# Substitutions in a minibinder against an archaeal PUA-like domain

The target is the rRNA small subunit methyltransferase F RNA-binding PUA-like domain-containing protein from an Archaeoglobi archaeon.

Target sequence: MQNFRRLEGSEREEILKFFSEVYGIPGDIFTGYELVSRGKNIWMVSSEHLEKVVEMKPEFTGTMILRKGRFWKPTTSFVTLFGHLASKNFVELSKEEAMEFLRGGSVRKRENLSYPHVIVKYRGRAIGCGYLGKDRIISEVPVKLREIPRIL

Starting binder sequence: EDKIEKLILKLLELVLKDKPEEALKIAKEIVKEFRKNKIDGHYYELKVGDYDIIIFVEPEDPDTVIFTVTVTNTKTGKKKALSILIKLN

This is the structural model for those sequences.
Amino acid sequence: MQNFRRLEGSEREEILKFFSEVYGIPGDIFTGYELVSRGKNIWMVSSEHLEKVVEMKPEFTGTMILRKGRFWKPTTSFVTLFGHLASKNFVELSKEEAMEFLRGGSVRKRENLSYPHVIVKYRGRAIGCGYLGKDRIISEVPVKLREIPRIL
Amino acid sequence: EDKIEKLILKLLELVLKDKPEEALKIAKEIVKEFRKNKIDGHYYELKVGDYDIIIFVEPEDPDTVIFTVTVTNTKTGKKKALSILIKLN
């Protein structure tokens, strides 16, 4: 049995509505893409690749955009591609705060935001998701183990 | 020459040329090299010319991982991202 299911009609619209209502990210970014689910993960796949994705062995390509759960969480790839478009539920960090956040730590900061998974920005660029606690933002960015910042 | 860096350069080429099926093949080789070298981290960052390349790999199930590559053209700000579901055997 294939693990992937195409999201159509109201299911697709629910996903688009989530991004627009929670983050203010316009749904037109999904134009030309189909949405598919596998377990808790929602992917976007170009319309040209959809038939291959449905028919393939368990391996495939696309862009994972969302993990469903108690609170739906945008993926790092979604935030990297589209997080700069967020007009709601985001936090702008200073340089020092951004460095701590990218290190996988927490940033002491009080925010009055209603959704716990916040898009984190530095100088207008989205750098990842954070979890909003009472007086801090906990980084949800994977920890770097082999960053080499100046190779070329 | 670092084999992993050569594979990442090939991956970059395939992502830029919009060849996701070939990119999957290279991503599988990269994951195998990470595992062969006991690299615990799932995050790589590389700069090649005008491109910033970020790779991260996260487990989904005991036998599957999700490999994500993001490419940013630093001159234009344009970005591409590709998520690849890889079965580990």

All structures and binding effects here are computational predictions, with no experimental measurements behind them.

## E21K and I39F

In the binder's second helix, E21 forms a salt bridge with target K52, while the binder's loop residue I39 has no steady contact. Looking at E21K with I39F, the predicted binding verdict is unfavorable, so the starting design remains the baseline.

F39 reaches target L145, but K21 holds on to nothing. Replacing an acid with a lysine near another lysine may cost more than the new packing returns.

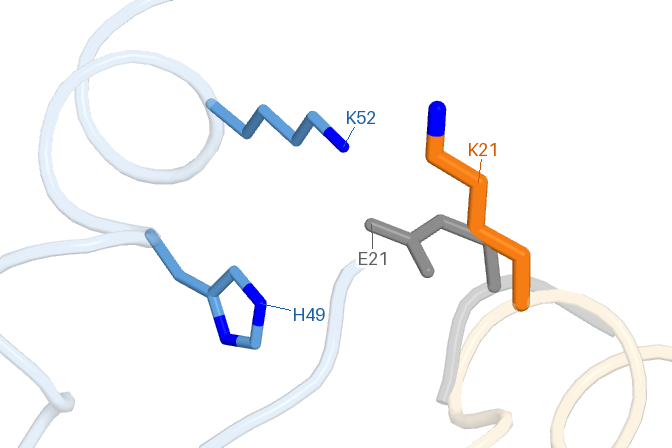
E21K is shown with target H49 and K52, with the old side chain in gray, the new one in orange and target residues in blue. Each close-up shows one of several predicted models, with close polar atoms joined by dashes; only those that persist from model to model count as bonds in the text.

## F56Q and I66D

Binder F56, in strand 2, rests against target T76, and I66, in strand 3, against target W43 and M64. The predicted call on F56Q with I66D is reduced binding, and both are dropped.

Q56 hydrogen-bonds to T76, while D66 keeps M64 but loses W43. A carboxylate is probably a poor partner for this hydrophobic patch.

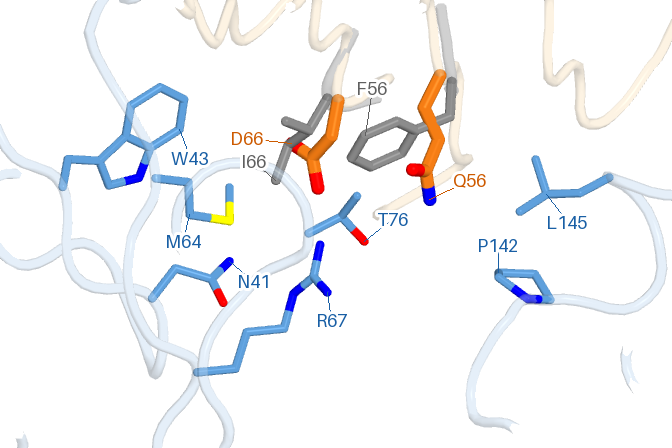
I66D and F56Q are shown with target residues including W43, M64 and T76.

## L24Y and E60K

Binder L24, in helix 2, lies against target E59 and T61. Binder E60, in strand 2, salt-bridges to target R38 and hydrogen-bonds to target N41. Here's the takeaway for L24Y with E60K: predicted binding deteriorates sharply, and the baseline stands.

The mutant has no reliable docked position. Lysine could repel R38, or the bulky tyrosine could crowd the target's loop.

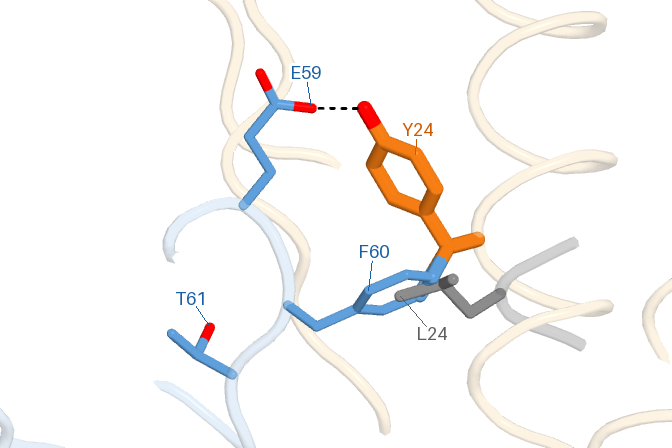
L24Y is shown with target E59, F60 and T61.

## H42F, E60N, A81N and K87R

The binder's loop residue H42 has no regular partner, while E60 engages target R38 and N41. In binder strand 4, A81 touches target L81 and K87 touches target P58 and E59, and their backbones hydrogen-bond to target T63 and E59, respectively. Looking at these four substitutions, the computed verdict is unfavorable, and none is kept.

Again the binder's placement is uncertain. Losing the charge at 60 and putting a polar amide against leucine are both plausible causes.

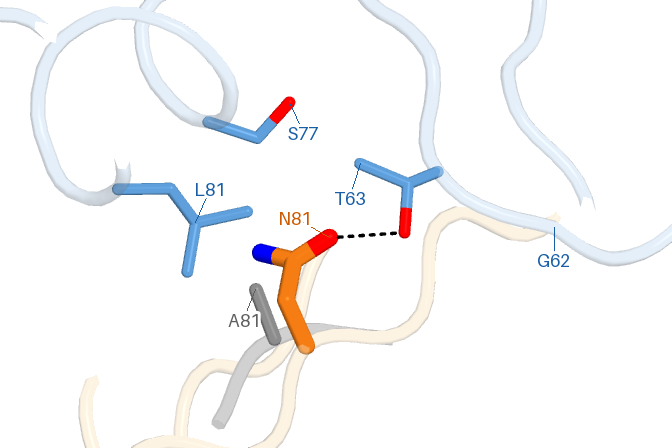
A81N is shown with target G62, T63, S77 and L81.

## A81V and K87Y

This mutant revisits strand 4, where binder A81 meets target T63 and L81, and K87 meets target P58 and E59. The predicted call on A81V with K87Y is enhanced binding, making this the new baseline.

Both backbone hydrogen bonds survive. V81 adds packing on target S77, while Y87 adds packing on target M1 and a hydrogen bond to target R38. Fuller side chains on an already anchored strand seem to outweigh some contacts lost elsewhere, though neither substitution is tested alone.

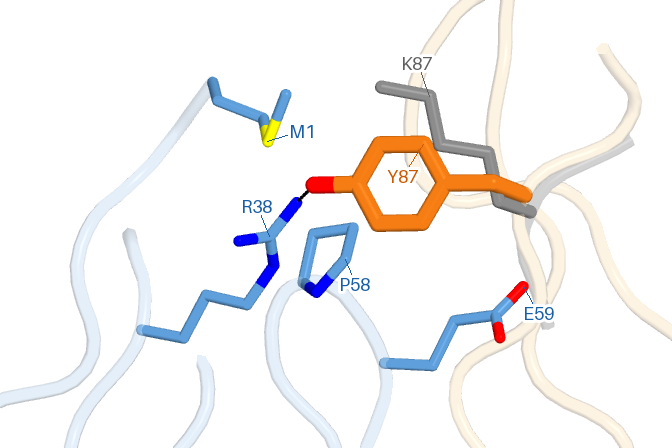
K87Y is shown with target M1, R38, P58 and E59.

## D18N and F56Y

The binder's loop residue D18 grazes target H49, and F56 now rests on target P142. Here's the takeaway for D18N with F56Y: modelled binding deteriorates greatly, so the pair is discarded.

Y56 touches both T76 and P142 on the target, but the binder shifts, and N18 and P20 lose touch with H49. Removing the acid may loosen this edge of the interface, although the tyrosine could also contribute.

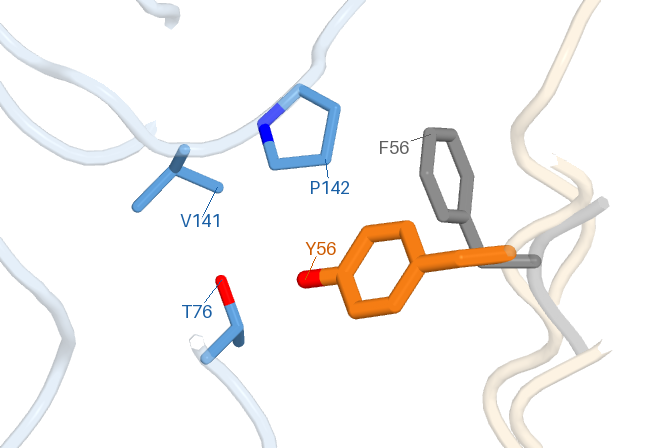
F56Y is shown with target T76, V141 and P142.

## E5Q, G41A, Y44W and I84Q

Binder E5, in helix 1, brushes target R150 and I151, and G41, in a loop, brushes target L145 and R146. Binder Y44, in strand 1, packs against target I148, and I84, in strand 4, against target T61. Looking at this set, the predicted verdict is strongly unfavorable, and the baseline is unchanged.

No dependable complex emerges to reveal the cause. A polar glutamine may disturb packing along strand 4, or the larger residues at 41 and 44 may not fit.

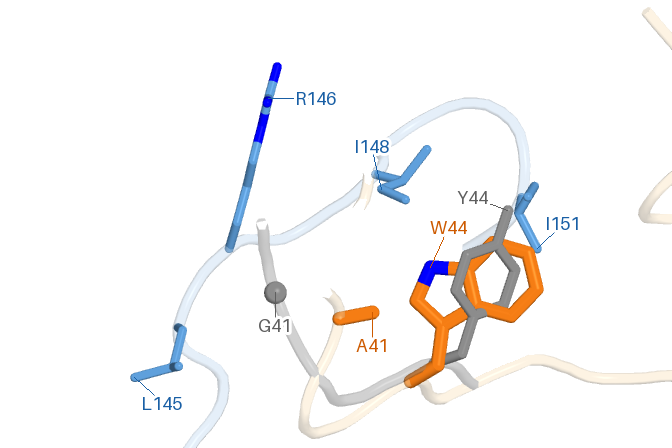
Y44W and G41A are overlaid on the baseline's pose, with target L145, R146, I148 and I151.

## S83N and L85I

In strand 4, binder S83 contacts target W43 and T63 and hydrogen-bonds to the backbone of target G62 and M64. Binder L85 nestles among target F4, R38, W43 and F60, pairing backbones with F60. The predicted call on S83N with L85I is greatly reduced binding, and neither carries forward.

I85 keeps the same partners. N83 trades packing on T63 for M64 and adds a hydrogen bond to target S77, while binder helix 2 loses contact with target M56. These modest changes do not explain so large a drop.

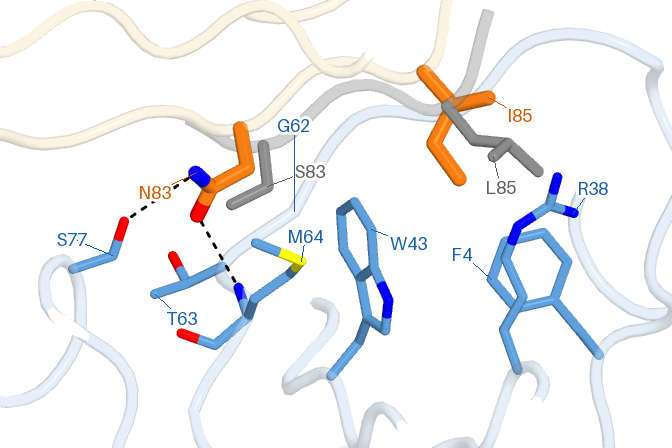
S83N and L85I are shown with target residues including F4, W43, M64 and S77.

## Y44D

Binder Y44 leans on target I148 from strand 1. Here's the takeaway for Y44D: predicted binding deteriorates, so tyrosine stays for now.

D44 still touches I148, but binder P20 and L24 lose target H49 and M56. Aspartate forms strands poorly and may be uncomfortable beside isoleucine.

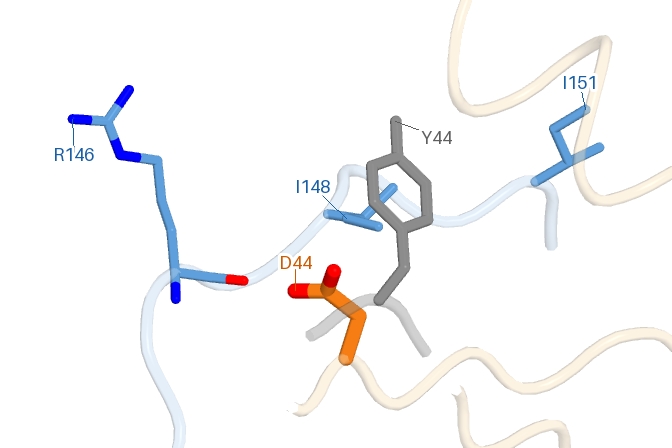
Y44D is shown with target R146, I148 and I151.

## E5R, Y43K, E58D and E60R

Binder E5 skims target R150 and I151, and Y43, in strand 1, rests on target K144. In binder strand 2, E58 grazes target M64 and E60 pairs with target R38. Looking at this combination, the computed verdict is very unfavorable, and it is set aside.

The model cannot place the binder with confidence. Three substitutions introduce positive charge near basic target residues, so repulsion is a reasonable suspect.

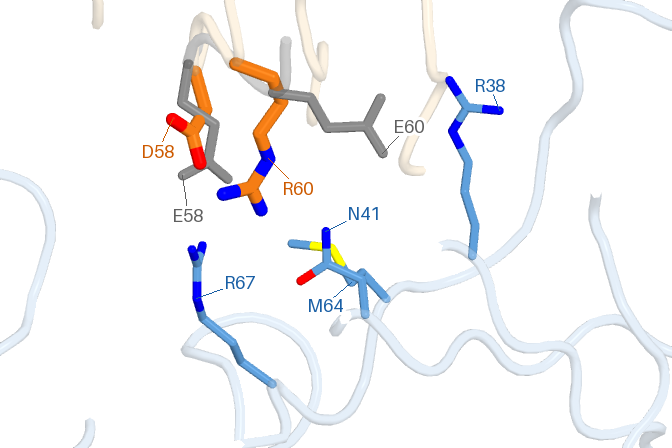
E60R and E58D are overlaid on the baseline's pose, with target R38, N41, M64 and R67.

## P20N, K28I, D40I and V81N

In binder helix 2, P20 touches target H49 and K28 salt-bridges to target E59. The binder's loop residue D40 skims target L145 and R146, while V81 meets target T63, S77 and L81. The predicted call on these four is much reduced binding, leaving the baseline in place.

No convincing arrangement is found. Isoleucine cannot preserve K28's salt bridge, and asparagine at 81 appears in another setback, but neither is isolated.

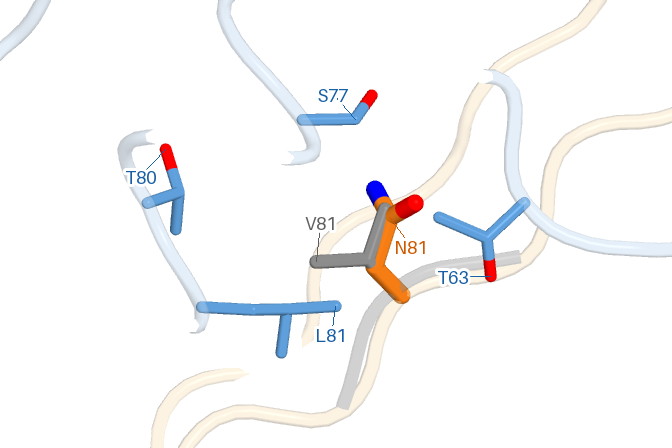
V81N is overlaid on the baseline's pose, with target T63, S77, T80 and L81.

## E21D

Binder E21 currently lies against target K52 and M56. Here's the takeaway for E21D: modelled binding deteriorates, and glutamate is retained.

D21 gains a salt bridge with K52 and a hydrogen bond to target H49. However, both it and binder L24 lose M56, and V81 loses its backbone bond to target T63. The shorter side chain may buy its polar contacts at the expense of the wider fit.

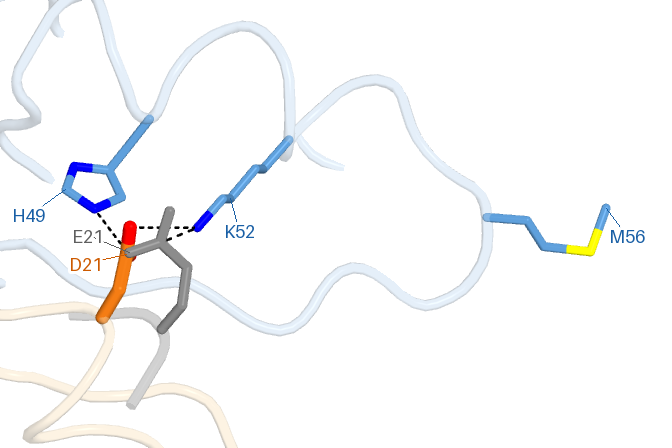
E21D is shown with target H49, K52 and M56.

## S83D

Binder S83 sits against target W43 and T63, bonded to the backbone of target G62 and M64. Looking at S83D, the predicted verdict is favorable, and this mutant becomes the baseline.

D83 keeps all of these contacts, adds packing on M64 and hydrogen-bonds to target S77. Binder V81 also reaches target T80. Asparagine bonded to S77 too, so that bond alone may not be the explanation. Aspartate's charge or its retained T63 contact could matter, or L85I may have burdened the earlier mutant.

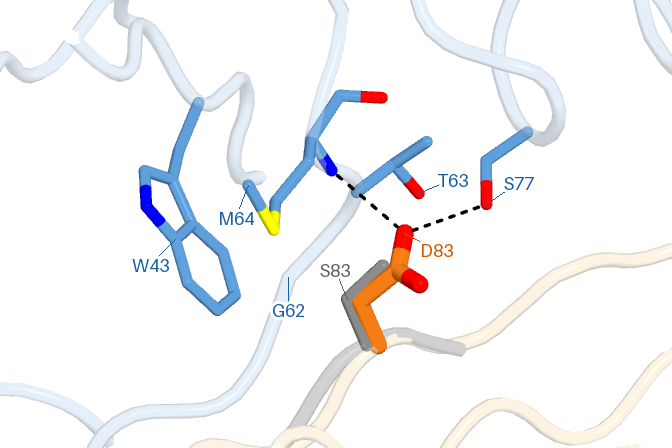
S83D is shown with target W43, G62, T63, M64 and S77.

## L9V, Y44R and V57T

In this baseline, binder L9 in helix 1, Y44 in strand 1 and V57 in strand 2 all lack steady target contacts. The predicted call on the trio is enhanced binding, and all three join the baseline.

Only T57 reaches the target, just grazing K144. Elsewhere, binder P20 gains target M56 and T61 and binder L82 gains T61, while other contacts fade. The effect may be indirect, as the contacts offer no clear explanation.

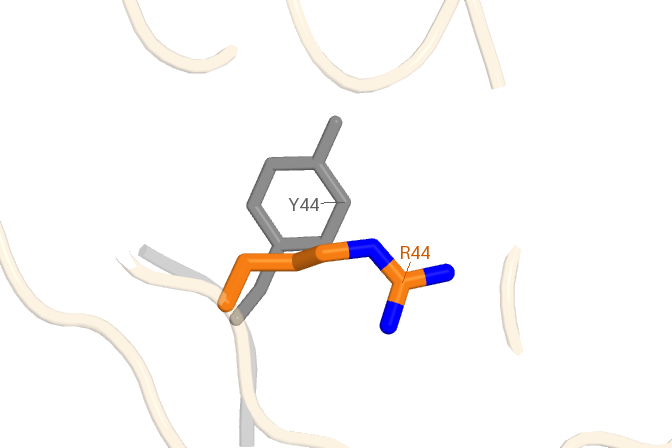
Y44R is shown, with no target residue close enough to be drawn.

## L24M, Y43V, F56Y and I84V

Binder L24 touches target M56 and E59, Y43 touches target L145, F56 touches target P142, and I84 touches target T61. Here's the takeaway for these four: predicted binding improves, and they are kept.

The flexible M24 extends its contacts to target F60 and T61, perhaps using room freed by V84, which only brushes the target. V43 meets target K144 and I148, and Y56 covers P142 and L145. Credit cannot be divided, but tyrosine at 56 is evidently tolerated here, without D18N.

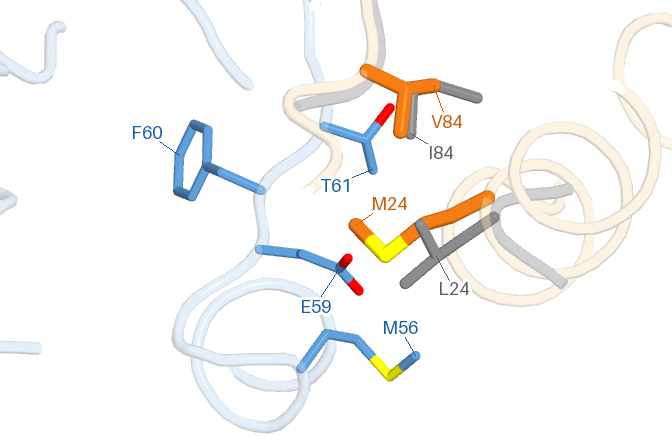
L24M and I84V are shown with target M56, E59, F60 and T61.

## What this target wants from a binder

That last mutant is the best overall, with a confidently modelled interface and far better predicted binding than the start. It carries L9V, L24M, Y43V, Y44R, F56Y, V57T, A81V, S83D, I84V and K87Y.

Final binder sequence: EDKIEKLIVKLLELVLKDKPEEAMKIAKEIVKEFRKNKIDGHVRELKVGDYDIIIYTEPEDPDTVIFTVTVTNTKTGKKKVLDVLIYLN

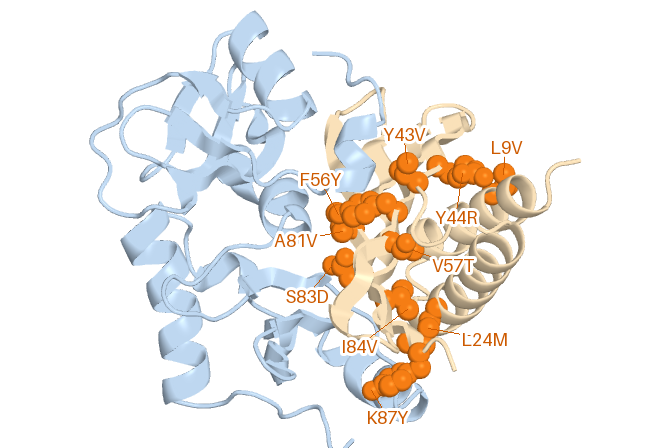
The final complex is shown with the target in pale blue, the binder in pale orange and the changed side chains as orange spheres.

The predictions favor a binder whose strand 4 hydrogen-bonds along target residues 59 to 64. On that strand they favor valine at 81 against target L81, aspartate at 83 reaching target S77, leucine at 85 by target F4 and W43, and tyrosine at 87 bonding to target R38. Aspartate at 83 has the most direct support, since it is tested alone.

Around the strand, they favor hydrophobic binder residues at 24 against target M56 and F60 and at 66 against target W43 and M64, plus an aromatic at 56 over target P142. The charged binder residues to preserve are E60 facing target R38, K28 facing target E59, E21 beside target M56 and, more tentatively, D18 by target H49.

They disfavor aspartate at binder positions 21 and 44. Judging only from combined substitutions, they also argue against positive charge at 21 or 60, loss of the acid at 60, aspartate at 66 and asparagine at 81.